Scientist: The target is archaeal GimC subunit beta: MEENNLEKLTLDYQKVEEQLQALSMQREQFTAQKDELSHAKEQIEGSSGKIYSSVGGAIVEATKEAALEDINEKSELTDMRLTMLKKQIDELKKREQELREKVMSMVNGQKGK

The starting antibody Fv, with heavy and light chains each numbered sequentially, is: VH: EVKLEESGGGLVQPGGSMKLSCAASGFTSDAFIIDWVRQSPEKGLEWVAEILYYGDKSAIHYAESVKGRFTVSRDDSKSSVYLQMNSLRAEDTGIYYCSGYMLQYWGQGTLVTVSA VL: QVVLTQSPGIMSASPGEKVTITCSASSSVSTMYWFQQKPGTSPKLWIYSTSKLASGVPARFRGSGSGTSYSLTISRMEAEDAATYYCQQNTVLTITFGGGTKLEIK

Modelled complex:
Amino acid sequence: MEENNLEKLTLDYQKVEEQLQALSMQREQFTAQKDELSHAKEQIEGSSGKIYSSVGGAIVEATKEAALEDINEKSELTDMRLTMLKKQIDELKKREQELREKVMSMVNGQKGK
Amino acid sequence: EVKLEESGGGLVQPGGSMKLSCAASGFTSDAFIIDWVRQSPEKGLEWVAEILYYGDKSAIHYAESVKGRFTVSRDDSKSSVYLQMNSLRAEDTGIYYCSGYMLQYWGQGTLVTVSA
Amino acid sequence: QVVLTQSPGIMSASPGEKVTITCSASSSVSTMYWFQQKPGTSPKLWIYSTSKLASGVPARFRGSGSGTSYSLTISRMEAEDAATYYCQQNTVLTITFGGGTKLEIK
Repeated sequence: MEENNLEKLTLDYQKVEEQLQALSMQREQFTAQKDELSHAKEQIEGSSGKIYSSVGGAIVEATKEAALEDINEKSELTDMRLTMLKKQIDELKKREQELREKVMSMVNGQKGK
Repeated sequence: EVKLEESGGGLVQPGGSMKLSCAASGFTSDAFIIDWVRQSPEKGLEWVAEILYYGDKSAIHYAESVKGRFTVSRDDSKSSVYLQMNSLRAEDTGIYYCSGYMLQYWGQGTLVTVSA
Repeated sequence: QVVLTQSPGIMSASPGEKVTITCSASSSVSTMYWFQQKPGTSPKLWIYSTSKLASGVPARFRGSGSGTSYSLTISRMEAEDAATYYCQQNTVLTITFGGGTKLEIK
């Protein structure tokens, strides 16, 4: 009975660890995307010439203001992604800590016997 | 574990409409990201759309090839995401996948065939 | 959008051969992802953040590159490595995939 409970808690802990790893990979992806957006914004703000963007595979001229608006919209989306990831990671870390404490409590109880 | 299951594919005529479903389970919070990706022999893998949501906030982003024709929505009570496809064209034919955690988890796919 | 061009489209390799698949981007990207797909199955994330192996991926796989030039390398081909490989990027503009490289065993 207690050994079956420990096995279940250990499996649950492993599932949480797997999901934390997946979220860490996601955070890397969104962080890279945020860096790309920051770089693109700097390039456009430093530009003195005409700005071109890709629409359906065609290259079209865009105003500096339109290009910056598009980048700002994408930056807001990326920030929402990062904010959501932070909450997911924080919730899973709390669950991980709870499971770790339960596992350690059961192990220590077995030692005292 | 994260599980994704697509459904709703089938045969449809050009100009027709179809609604795909993505049943998602195993997420540990009420916030998640779902991407739709399609696959055809001619074009390979092609990203279609993304929805991310957290509580009652959401953001949706579409590929240029489907903007104005495809709409993503969510069912609050079922943890399901939908892809409404209108004005379908032959080039929309393919296997449609839903994917979670930014393309880390994939469903089995559902086949959409647009043919006269 | 960033166009990814994979080369070759199809290739064969004998067991033990070194394999290199390339992915060329139409404009500079900061990172590259790779997916493996076998017939009748969904794509699997194989390499992320240019060079990091996804869970369960054999150590014979390597990802490398920067800017507009990226590659996936298999140090010693094994029969189970026969599959189609796709590169993928997710920059500010779009999420896009390469056209795929079908890798066959001789």

Colleague: Every structure and outcome here is computed, and none comes from an assay.

Scientist: The first trial combines light p.Thr91Asn, p.Val92Pro and p.Leu93Asn in CDR-L3. Val92 rests on target Leu37, while Thr91 and Leu93 graze target Gln33 and Lys74. Beneficial, detrimental or neutral?

Colleague: Predicted detrimental, with no reliable pose. Proline may distort the loop, or asparagine may pack poorly, but the three cannot be separated.

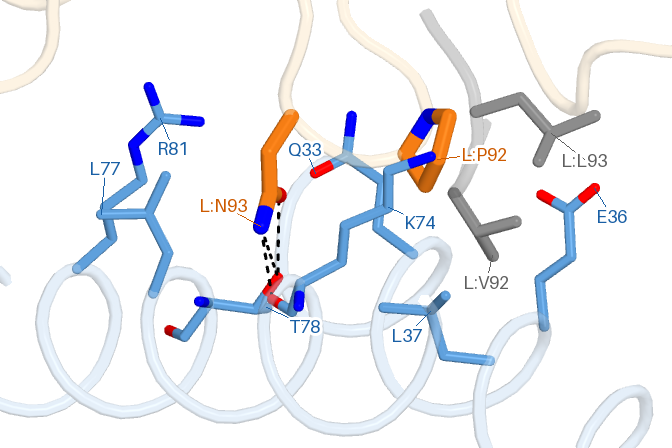
Light p.Val92Pro and p.Leu93Asn near target Leu37, Lys74 and Leu77, with old side chains gray, new ones orange and target residues blue. The close-ups each come from a single predicted structure, whose polar contacts are dashed; some don't hold up in repeat predictions, and the text doesn't count them.

Scientist: Light p.Tyr48Leu replaces a framework residue lying against target Met25. Does it give better affinity?

Colleague: No, predicted affinity is about equal. Leucine meets target Ala22 instead, perhaps trading one small hydrophobic contact for another. The starting design remains the incumbent.

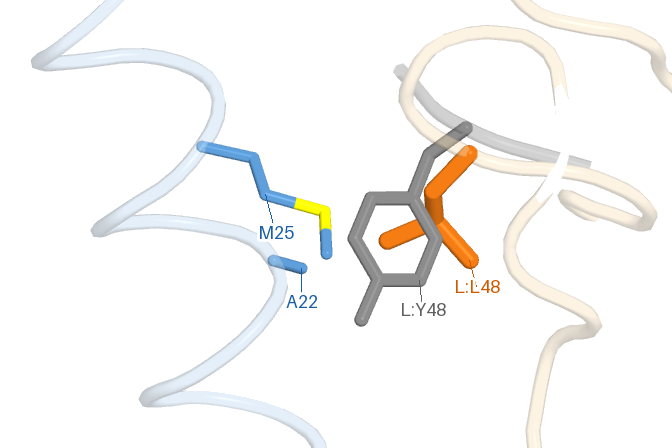
Light p.Tyr48Leu with target Ala22 and Met25, the old binder laid onto the new pose.

Scientist: Next come heavy p.Ser29Phe in CDR-H1, where serine touches target Glu91, and light p.Thr91Tyr, at the threonine grazing target Gln33. Which binds more strongly, variant or incumbent?

Colleague: The variant is predicted stronger, and both substitutions carry forward. Heavy Phe29 lies against target Gln88 and Leu92, and light Tyr91 reaches target Glu36. The rings probably cover more surface, though neither earns the credit alone.

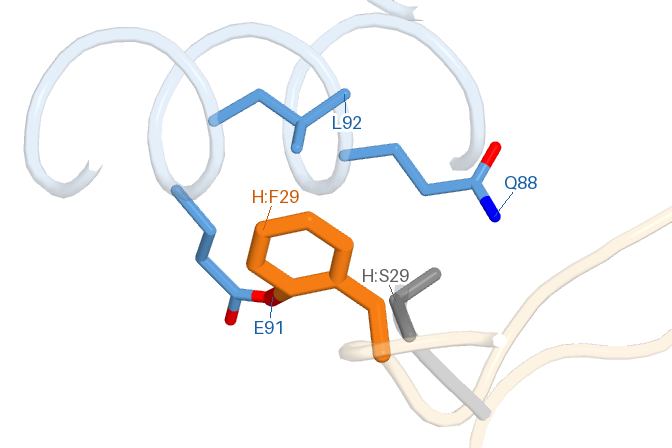
Heavy p.Ser29Phe beside target Gln88, Glu91 and Leu92.

Scientist: Heavy Glu50 in CDR-H2 forms a salt bridge with target Arg81, and light Val92 contacts target Leu37. Is heavy p.Glu50Trp with light p.Val92Thr an improvement?

Colleague: No, a large predicted regression, without a dependable pose. The pair removes a charge partner and makes a hydrophobic contact more polar; either or both could matter.

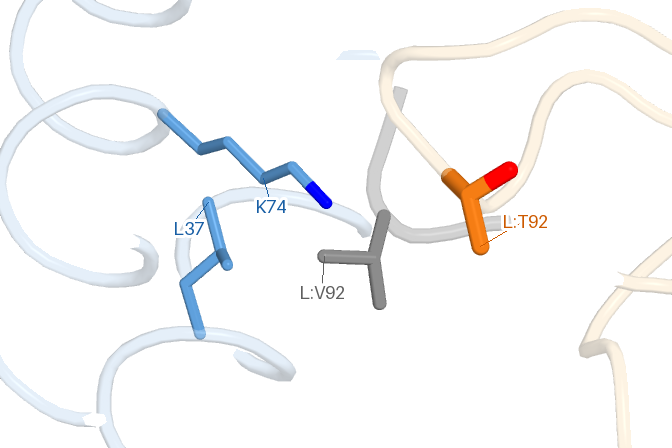
Light p.Val92Thr with target Leu37 and Lys74, the variant laid onto the earlier design's pose.

Scientist: Heavy p.Phe29Ser replaces the ring on target Gln88 and Leu92, and heavy p.Tyr101Pro changes a CDR-H3 residue touching target Leu23. Is the effect positive, negative or null?

Colleague: Negative, by prediction, and the binder cannot be placed with confidence. Two aromatic contacts go at once, and proline may also strain the loop.

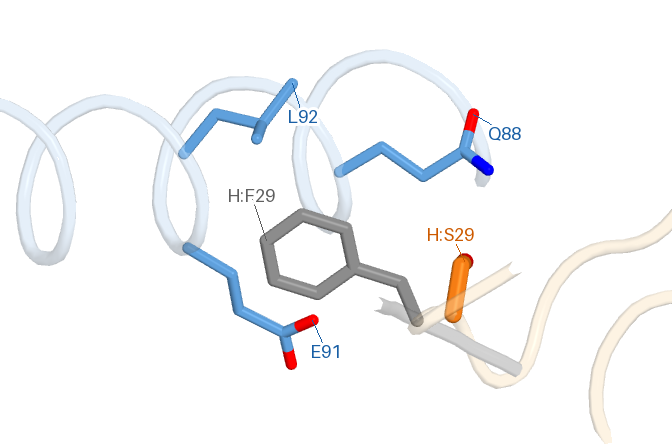
Heavy p.Phe29Ser with target Gln88, Glu91 and Leu92, the variant laid onto the earlier design's pose.

Scientist: Heavy p.Phe29Tyr alters that same ring, alongside light p.Ser30Asp in CDR-L1, where serine hydrogen-bonds to target Glu36. Which label fits?

Colleague: Detrimental in the model, with no trustworthy pose. Aspartate beside a glutamate suggests charge repulsion, but the added hydroxyl at heavy 29 could also contribute.

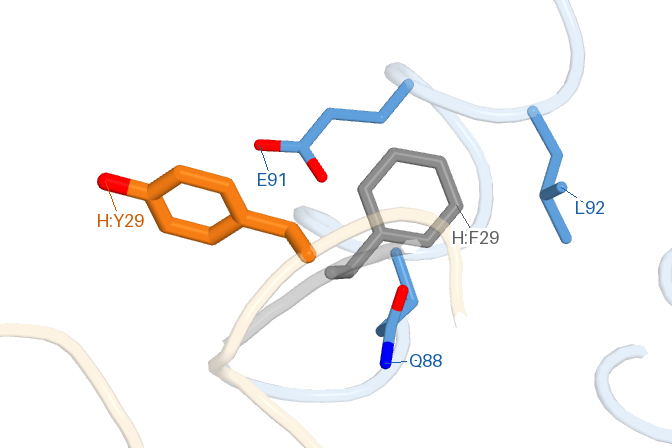
Heavy p.Phe29Tyr near target Gln88, Glu91 and Leu92.

Scientist: Heavy Ser58 in CDR-H2 has no consistent target contact. Does p.Ser58Lys bring better affinity?

Colleague: No, predicted affinity is poorer and the pose is uncertain. The contacts do not explain this.

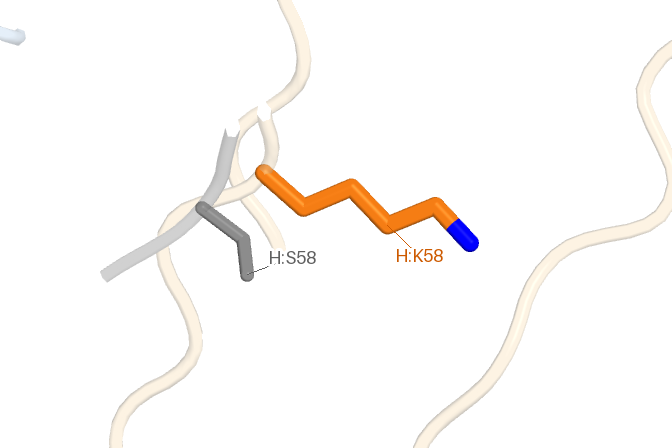
Heavy p.Ser58Lys, with no target residue close enough to be drawn.

Scientist: Light Asn90 in CDR-L3 hydrogen-bonds to target Gln33, including through the backbone. How does p.Asn90Gly rank against the incumbent?

Colleague: The incumbent is predicted to bind more strongly, and the variant finds no convincing pose. Glycine removes the side chain and may loosen the backbone that presents a hydrogen bond.

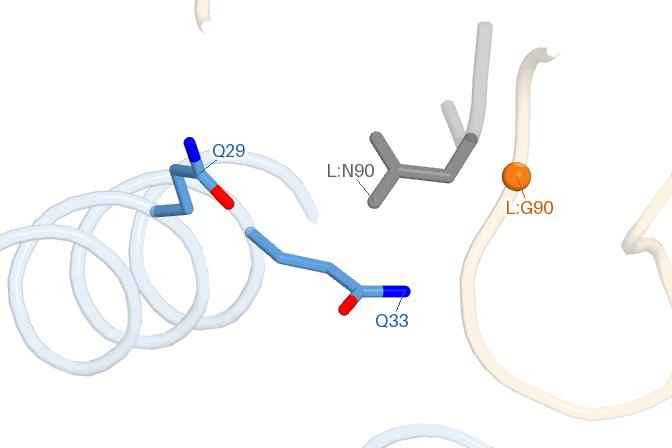
Light p.Asn90Gly beside target Gln29 and Gln33.

Scientist: Now heavy p.Met102His with light p.Val92Arg and p.Leu93Trp. The methionine, in CDR-H3, contacts target Gln26 and Phe30, the valine target Leu37, and the leucine target Gln33, Lys74 and Leu77. Is that an improvement?

Colleague: No, a large computed regression, with no reliable placement. Two hydrophobic contacts turn polar or charged, and arginine might be repelled by target Lys74 and Arg81. No single culprit is isolated.

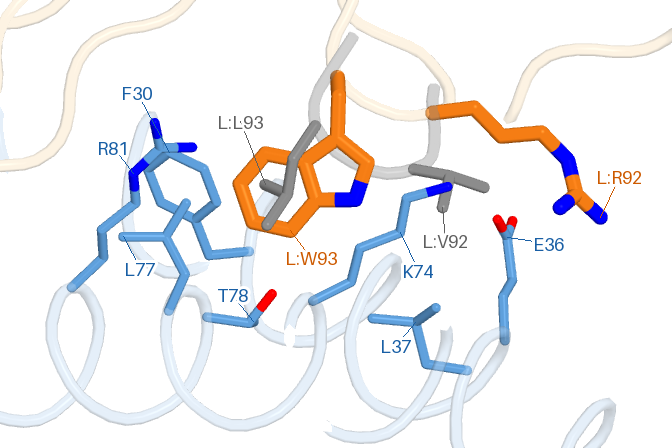
Light p.Leu93Trp and p.Val92Arg near target Leu37, Lys74, Leu77 and Arg81.

Scientist: Heavy p.Tyr101Asn and light p.Tyr48Gln replace the tyrosines on target Leu23 and Met25, respectively. Positive, negative or null?

Colleague: Null, as modelled. Heavy Asn101 only brushes target Leu23, Gln26 and Gln88, while light Gln48 meets target Ala22. The pose shifts, and contacts gained elsewhere may offset those lost. Neither ring looks essential.

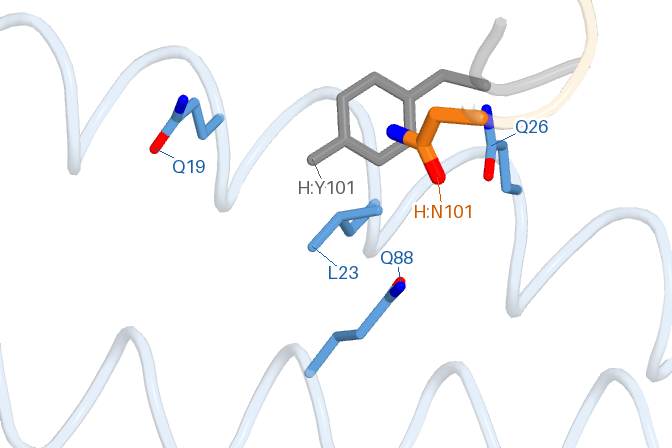
Heavy p.Tyr101Asn among target Leu23, Gln26 and Gln88.

Scientist: Heavy Tyr54 in CDR-H2 leans on target Met84. How would you label p.Tyr54Leu?

Colleague: Predicted beneficial, so it joins the incumbent. Leucine nestles against target Met80, Thr83 and Met84; a compact aliphatic group probably fits this methionine-rich helix face better than a ring. The pose also shifts, bringing heavy Ala31 onto target Lys87, while light Ser30 loses its hydrogen bond to target Glu36.

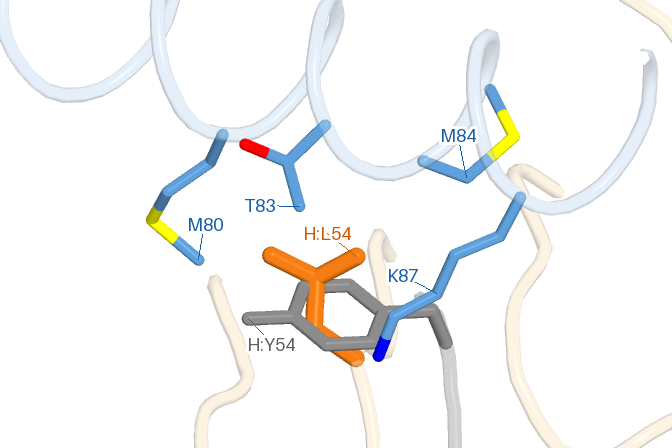
Heavy p.Tyr54Leu with target Met80, Thr83, Met84 and Lys87.

Scientist: Take heavy p.Glu50Trp and p.Gln104Met with light p.Leu93Lys. The old residues respectively pair with target Arg81, touch target Ala22 and contact target Leu77. Is affinity better?

Colleague: No, it is predicted about equal, so the incumbent stays. Heavy Trp50 only skims target Leu77 and Arg81, and heavy Met104 touches target Gln19 and Ala22. Light Lys93 keeps the Leu77 contact and forms salt bridges with target Asp70 and Glu73, possibly compensating for the lost one. So tryptophan at heavy 50 is tolerable in this combination.

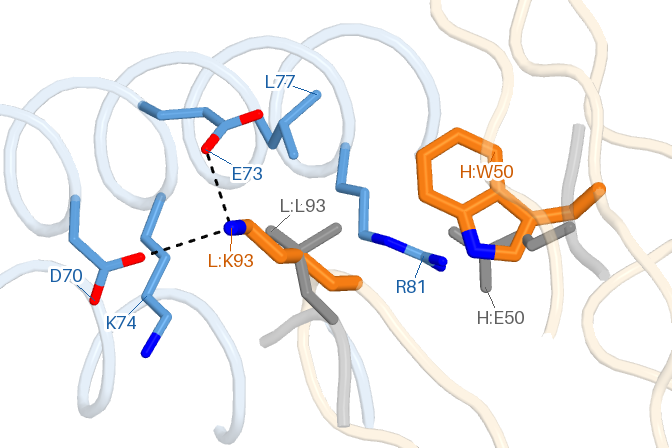
Light p.Leu93Lys and heavy p.Glu50Trp near target Asp70, Glu73, Leu77 and Arg81.

Scientist: What about light p.Tyr48Asn, p.Asn90Tyr and p.Leu93Tyr? Tyr48 now hydrogen-bonds to target Gln21 and touches Met25, Asn90 makes backbone hydrogen bonds with target Gln29 and Gln33, and Leu93 contacts target Leu77. Which design ranks higher?

Colleague: The variant appears stronger in the prediction, and all three are kept. Light Tyr90 retains those backbone bonds and adds packing on target Phe30, a plausible source of the gain, though not isolated. Light Tyr93 stays on target Leu77, and light Asn48 hardly touches the target. Light Val92 also gains backbone hydrogen bonds with target Gln33 and Arg81.

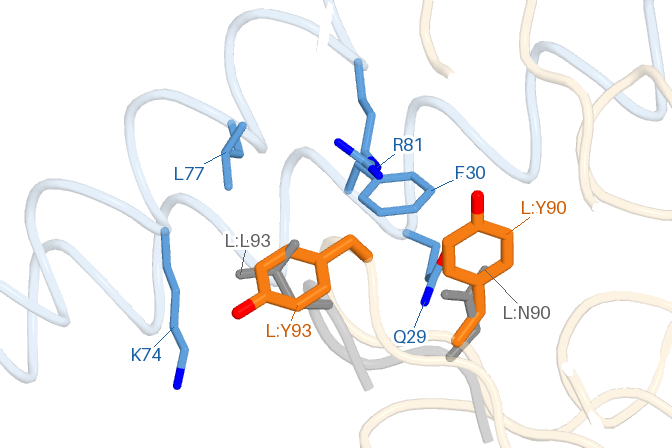
Light p.Asn90Tyr and p.Leu93Tyr with target Gln29, Phe30, Leu77 and Arg81.

Scientist: Heavy Leu52 in CDR-H2 sits against target Met80 and Arg81. Is p.Leu52Ile an improvement?

Colleague: No, a predicted regression. Isoleucine keeps both contacts, but heavy Ala31 loses its backbone hydrogen bond to target Gln88, and light Val92 and Tyr93 come off target Leu77. Branching closer to the backbone may change how the binder seats.

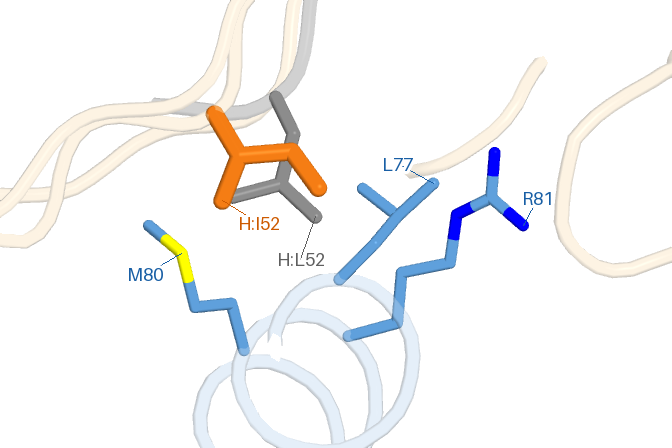
Heavy p.Leu52Ile beside target Leu77, Met80 and Arg81.

Scientist: Heavy Thr28 in CDR-H1 has no stable target contact at this stage. Is p.Thr28Ser positive, negative or null?

Colleague: The computed effect is null, and threonine stays. Serine only grazes target Glu91, so the missing methyl group probably matters little.

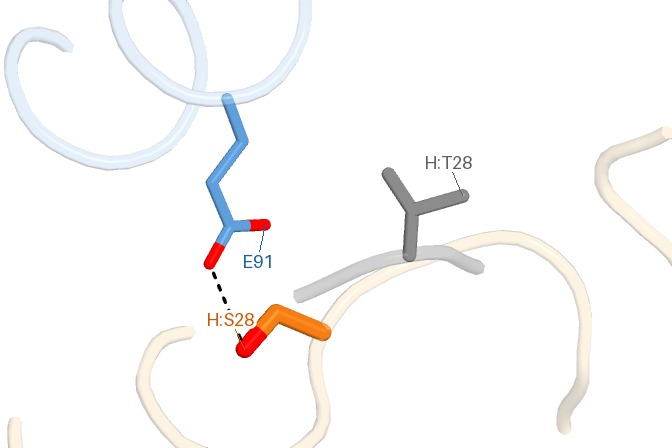
Heavy p.Thr28Ser near target Glu91.

Scientist: Also in CDR-H1, heavy Phe32 brushes target Met84 and heavy Ile33 presses against it. Are p.Phe32Tyr and p.Ile33Ser together beneficial, detrimental or neutral?

Colleague: Predicted beneficial, and both are retained. Heavy Tyr32 lightly touches target Met84 and Gln88, heavy Ser33 keeps the Met84 contact, and heavy Ala31 gains one. The smaller side chain may let the loop settle closer, but the two effects are not separated.

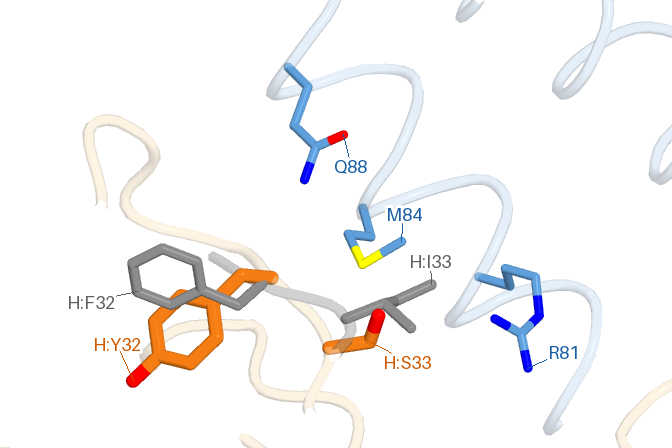
Heavy p.Ile33Ser and p.Phe32Tyr with target Arg81, Met84 and Gln88.

Scientist: Which design is best overall?

Colleague: That one, predicted to bind far better than the start, with moderate confidence in its interface. It carries heavy p.Ser29Phe, p.Phe32Tyr, p.Ile33Ser and p.Tyr54Leu, and light p.Tyr48Asn, p.Asn90Tyr, p.Thr91Tyr and p.Leu93Tyr.

Its sequence is: VH: EVKLEESGGGLVQPGGSMKLSCAASGFTFDAYSIDWVRQSPEKGLEWVAEILYLGDKSAIHYAESVKGRFTVSRDDSKSSVYLQMNSLRAEDTGIYYCSGYMLQYWGQGTLVTVSA VL: QVVLTQSPGIMSASPGEKVTITCSASSSVSTMYWFQQKPGTSPKLWINSTSKLASGVPARFRGSGSGTSYSLTISRMEAEDAATYYCQQYYVYTITFGGGTKLEIK

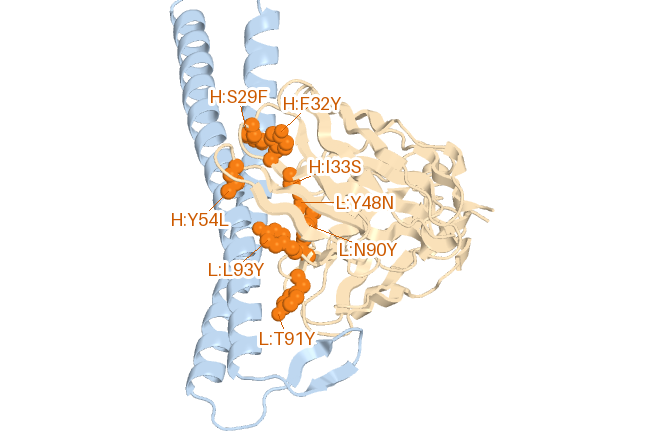
The whole final complex, with the target pale blue, the binder pale orange and side chains that differ from the start as orange spheres.

Scientist: What does this target want from a binder?

Colleague: The predictions favor close packing on its helices. Target Met80 and Met84 suit compact side chains: heavy Leu54 has the clearest support, with heavy Ala31 and Ser33 alongside. Target Arg81 lies against heavy Leu52 and pairs with heavy Glu50, although that salt bridge appears replaceable. Target Phe30 takes hydrophobic or aromatic partners, heavy Met102 and light Tyr90, and target Leu77 takes light Tyr93. Hydrogen bonds tie target Gln88 to heavy Ala31, Gln29 to light Tyr33, and Gln33 to light Tyr90 and Val92, mostly through the backbone. Light 48 and heavy 28 look permissive.

The predictions argue against glycine at light 90, isoleucine at heavy 52 and lysine at heavy 58. More tentatively, since these changes never came alone, they disfavor proline at heavy 101, an acid facing target Glu36, and replacing heavy Phe29, heavy Met102 or light Val92.